# Side-chain changes in a nanobody designed against ComK

The target was the competence protein ComK from Bacillales.

Target sequence: MQKNYYVEKKMILMMGEYDHYGKQCARVMAGKSSFLVDRTPLQLLDDTLTYIGFDLRGAMASAKLILGERAWCPIIVNPYLGICLFPNKSPYNADCIWFNPEHIVRTKALRNKTEVELSNGLSIIVDSKLTFFNNRIHKANQLMQISMERGNHPGPILFCLEPKKRHQITKEKTGKYNFSNLADSQKIKESIGSID

Starting nanobody, numbered sequentially along the chain: QVQLVESGGGLVQPGGSLRLSCAASGRGFKHLTMNWVRQPPGKGLEWVSGINFSGSFLTYADSVEGRFTIIRDNDKKMVYLQMTSLKTEDTAVYYCAKGALFGNLDELEYEGQGTQVTVSS

Folding the sequences together gives this model.
């Protein structure tokens, strides 16, 4: 059993599994390998995120805001490598499975469940209707697309005065202070002057 | 340790159906990953199907996909294998086993006598 694992592009899925002592660990499928990690799935995700300067709470919160979703949101685990994972149910359920959508080849309805063909040739059956499972795949792709677009082209920018173009308040030879620079002085004055 | 007892085998014709049962005793069954393996006459063990601890994740060997369904009931400490469209190639002793999903036979632990399934015309 590995002590640590950071999510990588070849990771297909991850789920909770109990070891022989009854401790909850993460079962990871990556490529053709399957191994147990001595971390819960949520700990493993947070470890991956903190290693690159983020955290799980922030990733979950931002995904909810970006997608307008309340629960079961995908998360960007590594924006530099383009790794986004989605859960098939609440992340706080012990049997939640985290999928990498890049490793899903095909989905097919099987009554009220979904058969998933993975990139390593294995087929699995998950306890979700096809339309709900496919919606999770679409939301994961949507999250990654929106995040990349916003990262490259930030939204509306409030004009903030640049520090180096901060208004130079200088004392003239006559002892007066020069306030003739820039809108910052006017904005401060307008805010104060509007108090009645 | 969890002990496992298989039952429900029998003689059926090709195309028939059978439901195998695995009764567990002892503590901790609800946290175990469970599998079915089988041993055809004169051959080694082969993995058939697996189910995670909650029943939310199922896997099958290619040879049985679409024909067999693995089911668990944690309250009754039972695992089942619902077999349909049976073929003569399905003739084997079937064992219930604990151990990791994804198929390394040498990591699976089984202790029962197994249950014989014979498919013949």

All structures here were computed, and every shift in binding reflects how a structure prediction model scored the variant's interface, with nothing measured.

## 1. F53N

The starting nanobody was the first reference, the best design so far against which a change was judged. Its F53, which lay against target Y18, A94 and D95, was changed to asparagine. The design ranked far worse. N53 could not be placed reliably, so the reason is an inference: a small amide probably could not replace the broad surface of the ring.

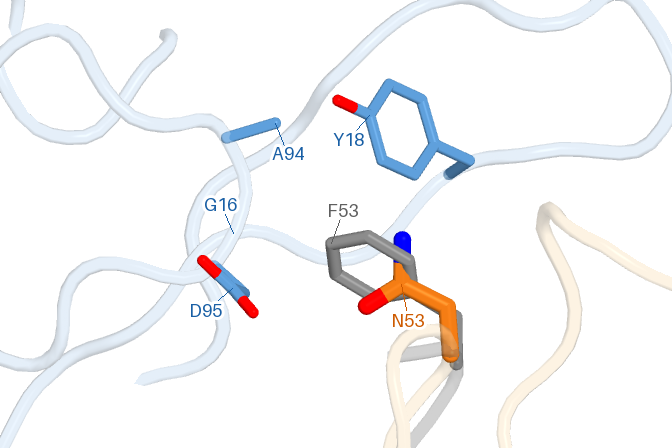
F53N near target G16, Y18, A94 and D95, with the old side chain in gray, the new one in orange and target residues in blue. The close-ups each come from a single predicted structure, whose polar contacts are dashed; the description keeps to bonds found in a majority of the models.

## 2. L58I

Binder L58 rested against target I125, a strand residue, and the two shared a hydrogen bond between their backbones. Changing it to isoleucine left the ranking about level, and the reference was retained. I58 made both of the same contacts. A main-chain bond needs no particular side chain, and the two nonpolar isomers apparently covered I125 about equally well.

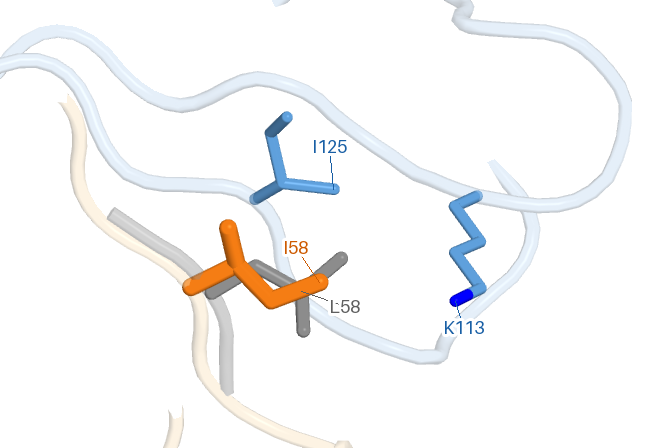
L58I beside target K113 and I125.

## 3. S56V

Valine replaced binder S56, whose backbone was hydrogen-bonded to that of target D127. By the score, this design was inferior to the reference. The model gave no dependable position for the valine. A branched, nonpolar side chain may have fitted poorly where the two backbones came close together.

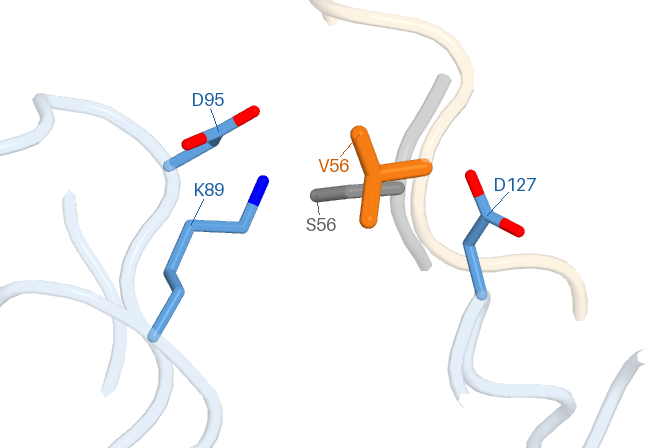
S56V with target K89, D95 and D127.

## 4. H31R

H31, in the nanobody's first binding loop, touched target Y18 and was changed to arginine. The design ranked better and became the reference. R31 kept the contact with Y18 and added a hydrogen bond to the backbone of target G22. Its greater length probably let it lie along the ring while offering a donor farther away.

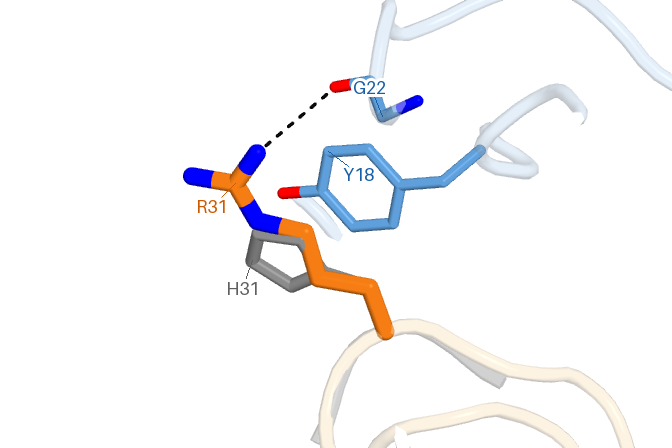
H31R next to target Y18 and G22.

## 5. F53S

With R31 carried forward, serine was substituted for binder F53, the ring that met target Y18, A94 and D95. The result was far inferior by the score. The placement of S53 was too uncertain to assign contacts. As with asparagine, the likely cost was the loss of a large nonpolar surface.

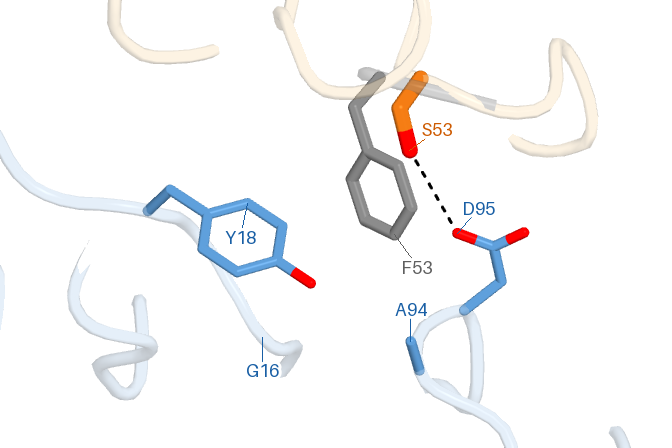
F53S among target G16, Y18, A94 and D95.

## 6. F53Y

Changing binder F53 to tyrosine added a hydroxyl to the ring that contacted target Y18, A94 and D95. This design ranked far worse than the reference, and the model could not settle on a position for Y53. An aromatic ring alone was evidently insufficient. The hydroxyl may have lacked room, or may have been buried without a hydrogen-bonding partner.

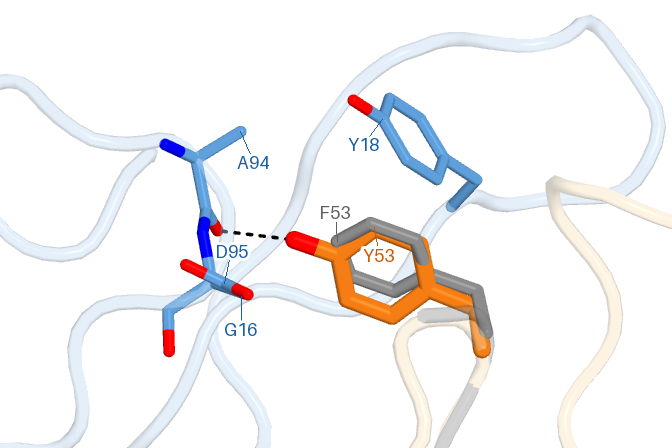
F53Y shown with target G16, Y18, A94 and D95.

## 7. S54G

Binder S54 touched D95, in a target loop, and formed a hydrogen bond with it. Glycine in its place proved superior by the score, so G54 joined R31 in the reference.

G54 itself only grazed D95, but its neighbors gained contacts. Binder N52 and the backbone of S56 formed hydrogen bonds to D95, and S56 also bonded to target K89. Elsewhere, binder L101 lost contact with target M15. Glycine's small size and conformational freedom may have let the loop settle around D95, more than repaying the lost serine bond.

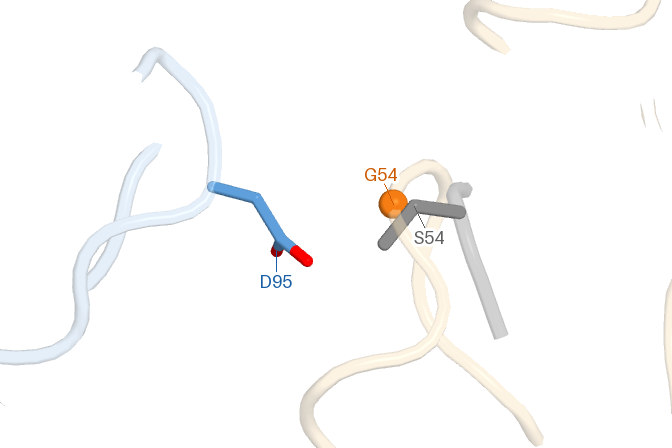
S54G beside target D95.

## 8. A100S

A100, in the nanobody's third binding loop, made only glancing contact with target E17 and R27. It was changed to serine. The design ranked far better and was adopted as the reference. S100 formed a hydrogen bond to R27, which suggests that a hydroxyl could engage this charged patch of target strands with very little added bulk.

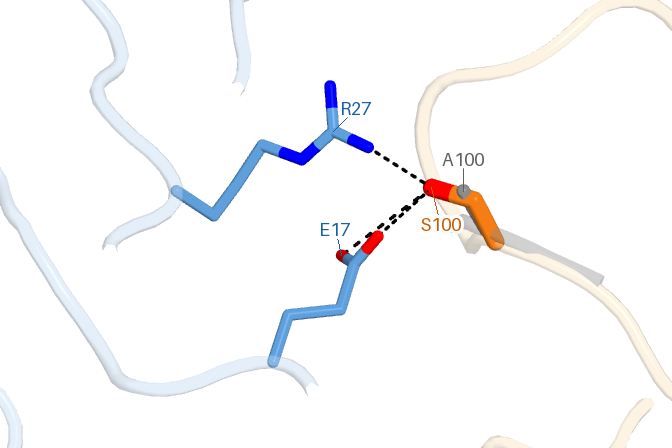
A100S with target E17 and R27.

## 9. F53P

In the updated reference, binder F53 contacted target G16 as well as Y18, A94 and D95. Replacing it with proline gave a design far inferior by the score. No trustworthy placement emerged for P53. Proline removes the aromatic surface and also restricts the backbone, and either effect could have disturbed the loop.

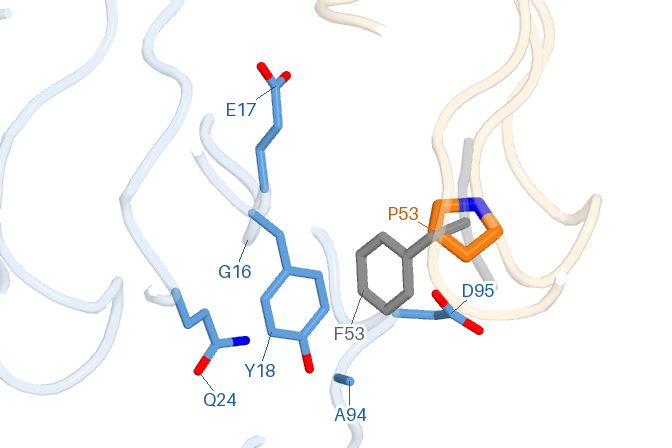
F53P among target G16, E17, Y18, Q24, A94 and D95.

## 10. S56K

Lysine replaced binder S56, which by now formed hydrogen bonds with target K89 and D95, touched I97 and paired its backbone with that of D127. The design ranked far worse, and the position of K56 remained uncertain. A long, positive side chain probably disrupted this compact network and may have been repelled by K89. Together with the valine result, this suggested a need for a small, polar residue.

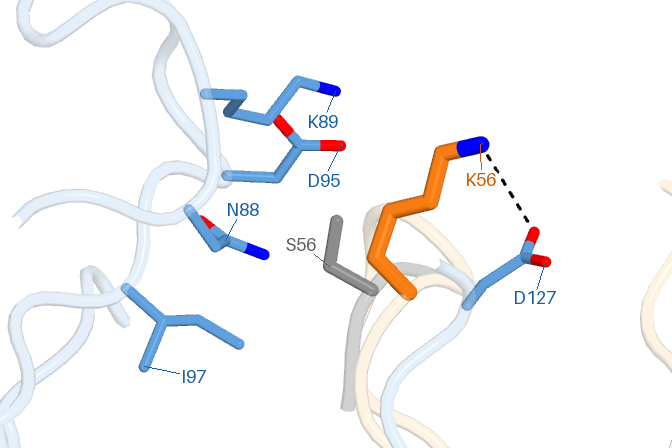
S56K near target N88, K89, D95, I97 and D127.

## 11. F102Q

Binder F102 lay across target M15, R27, M29 and S34, all in strands, and was changed to glutamine. By the score, the design was far inferior to the reference. Q102 only brushed target M29 and L122. Methionines and the stem of an arginine make good partners for an aromatic ring, and a flexible amide apparently covered them poorly.

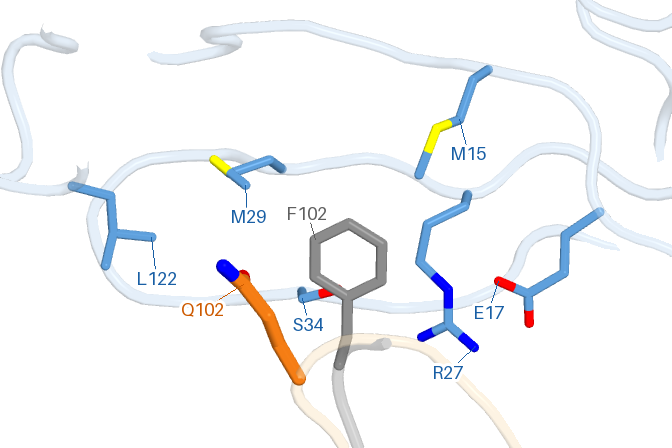
F102Q with target M15, E17, R27, M29, S34 and L122.

## 12. F102E

Glutamate was substituted for the same binder ring, F102, over target M15, R27, M29 and S34. This design ranked far worse. E102 formed a salt bridge with R27 and both touched and hydrogen-bonded to S34, but the methionine contacts disappeared, as did the bond from binder S100 to R27. The new charge pair seems to have displaced an existing interaction while leaving the nonpolar surface uncovered.

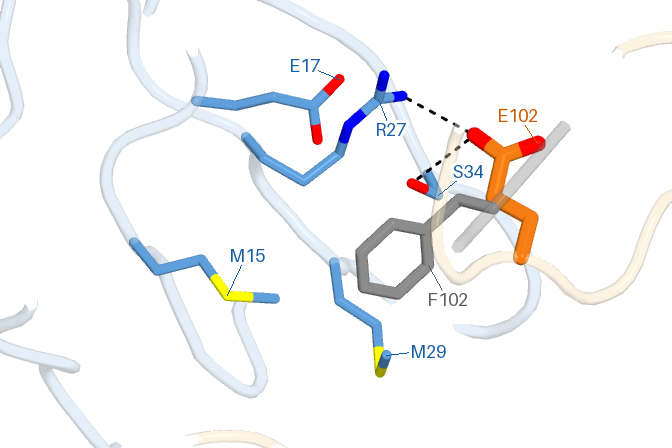
F102E beside target M15, E17, R27, M29 and S34.

## 13. F53L

Leucine took the place of binder F53 against target G16, Y18, A94 and D95. The design was inferior by the score, although the drop was smaller than for the other changes at this position.

L53 retained only the Y18 contact. Binder G54 and S56 gained hydrogen bonds to target D95 and binder L58 reached target K113, while S56 lost its bond to target K89. Leucine probably preserved some nonpolar contact but could not span the site as the flat ring had.

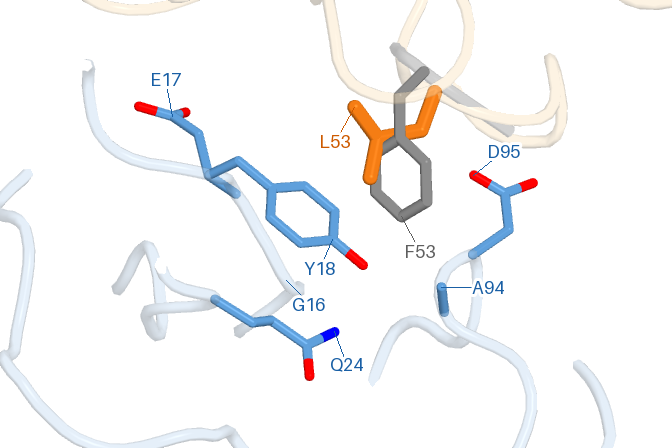
F53L near target G16, E17, Y18, Q24, A94 and D95.

## 14. R31Y

Binder R31, whose only contact in the current reference model was with target Y18, was changed to tyrosine. The design ranked worse, so arginine stayed. Y31 also leaned on Y18, and the contacts therefore did not explain the difference. Arginine's bond to target G22 appeared in only some models, making it an uncertain explanation.

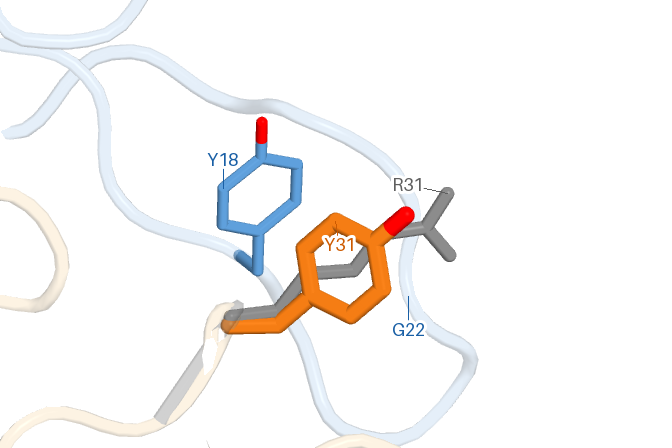
R31Y next to target Y18 and G22.

## 15. T59L

Binder T59, which sat against target I124, was changed to leucine. The design was superior by the score and became the reference. L59 touched target L122 as well as I124, and binder S56 gained a hydrogen bond to the backbone of target D95. Alternate residues of a strand point the same way, so L122 and I124 probably offered a continuous nonpolar surface better suited to leucine than to the shorter, polar threonine.

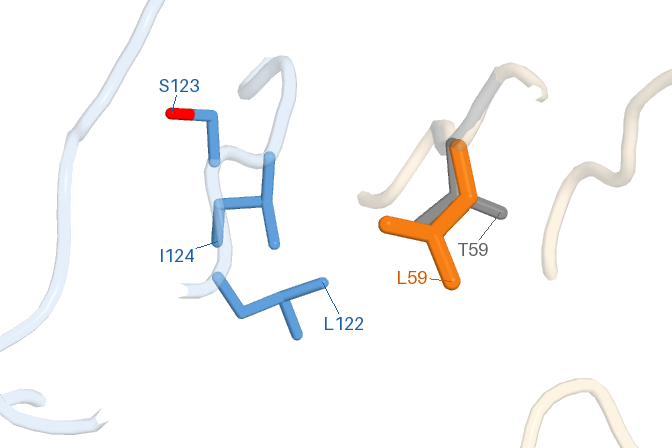
T59L alongside target L122, S123 and I124.

## What ComK asks of a binder

The best design carried H31R, S54G, T59L and A100S. It ranked far better than the start, and its interface was predicted with confidence.

Final sequence: QVQLVESGGGLVQPGGSLRLSCAASGRGFKRLTMNWVRQPPGKGLEWVSGINFGGSFLLYADSVEGRFTIIRDNDKKMVYLQMTSLKTEDTAVYYCAKGSLFGNLDELEYEGQGTQVTVSS

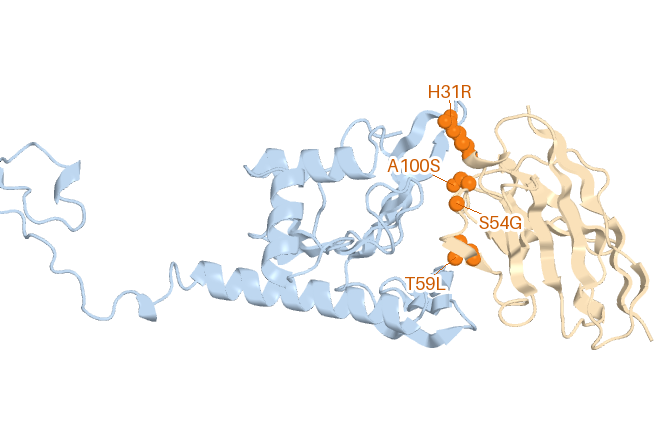
The whole final complex, with ComK in pale blue, the nanobody in pale orange and the side chains that differ from the start as orange spheres.

The predictions favored phenylalanine at two binder positions: F53 against target Y18, A94 and D95, and F102 over target M15, R27, M29 and S34. They also favored nonpolar contact along the target strand from L122 to I125, supplied by binder residues 57 to 60. Leucine was preferred to threonine at 59, while position 58, with its backbone hydrogen bond, accepted leucine or isoleucine. F57 and Y60 were never varied.

At the polar patches, the favored binder residues were small: glycine at 54 beside target D95, serine at 56 bonding to K89 and D95, and serine at 100, which bonded to both E17 and R27 in the final model. Arginine was the best residue tried at binder position 31, next to target Y18.

The predictions argued against replacing either phenylalanine, even with tyrosine at 53, against larger side chains at 56, and against trading the nonpolar contact at 102 for a salt bridge.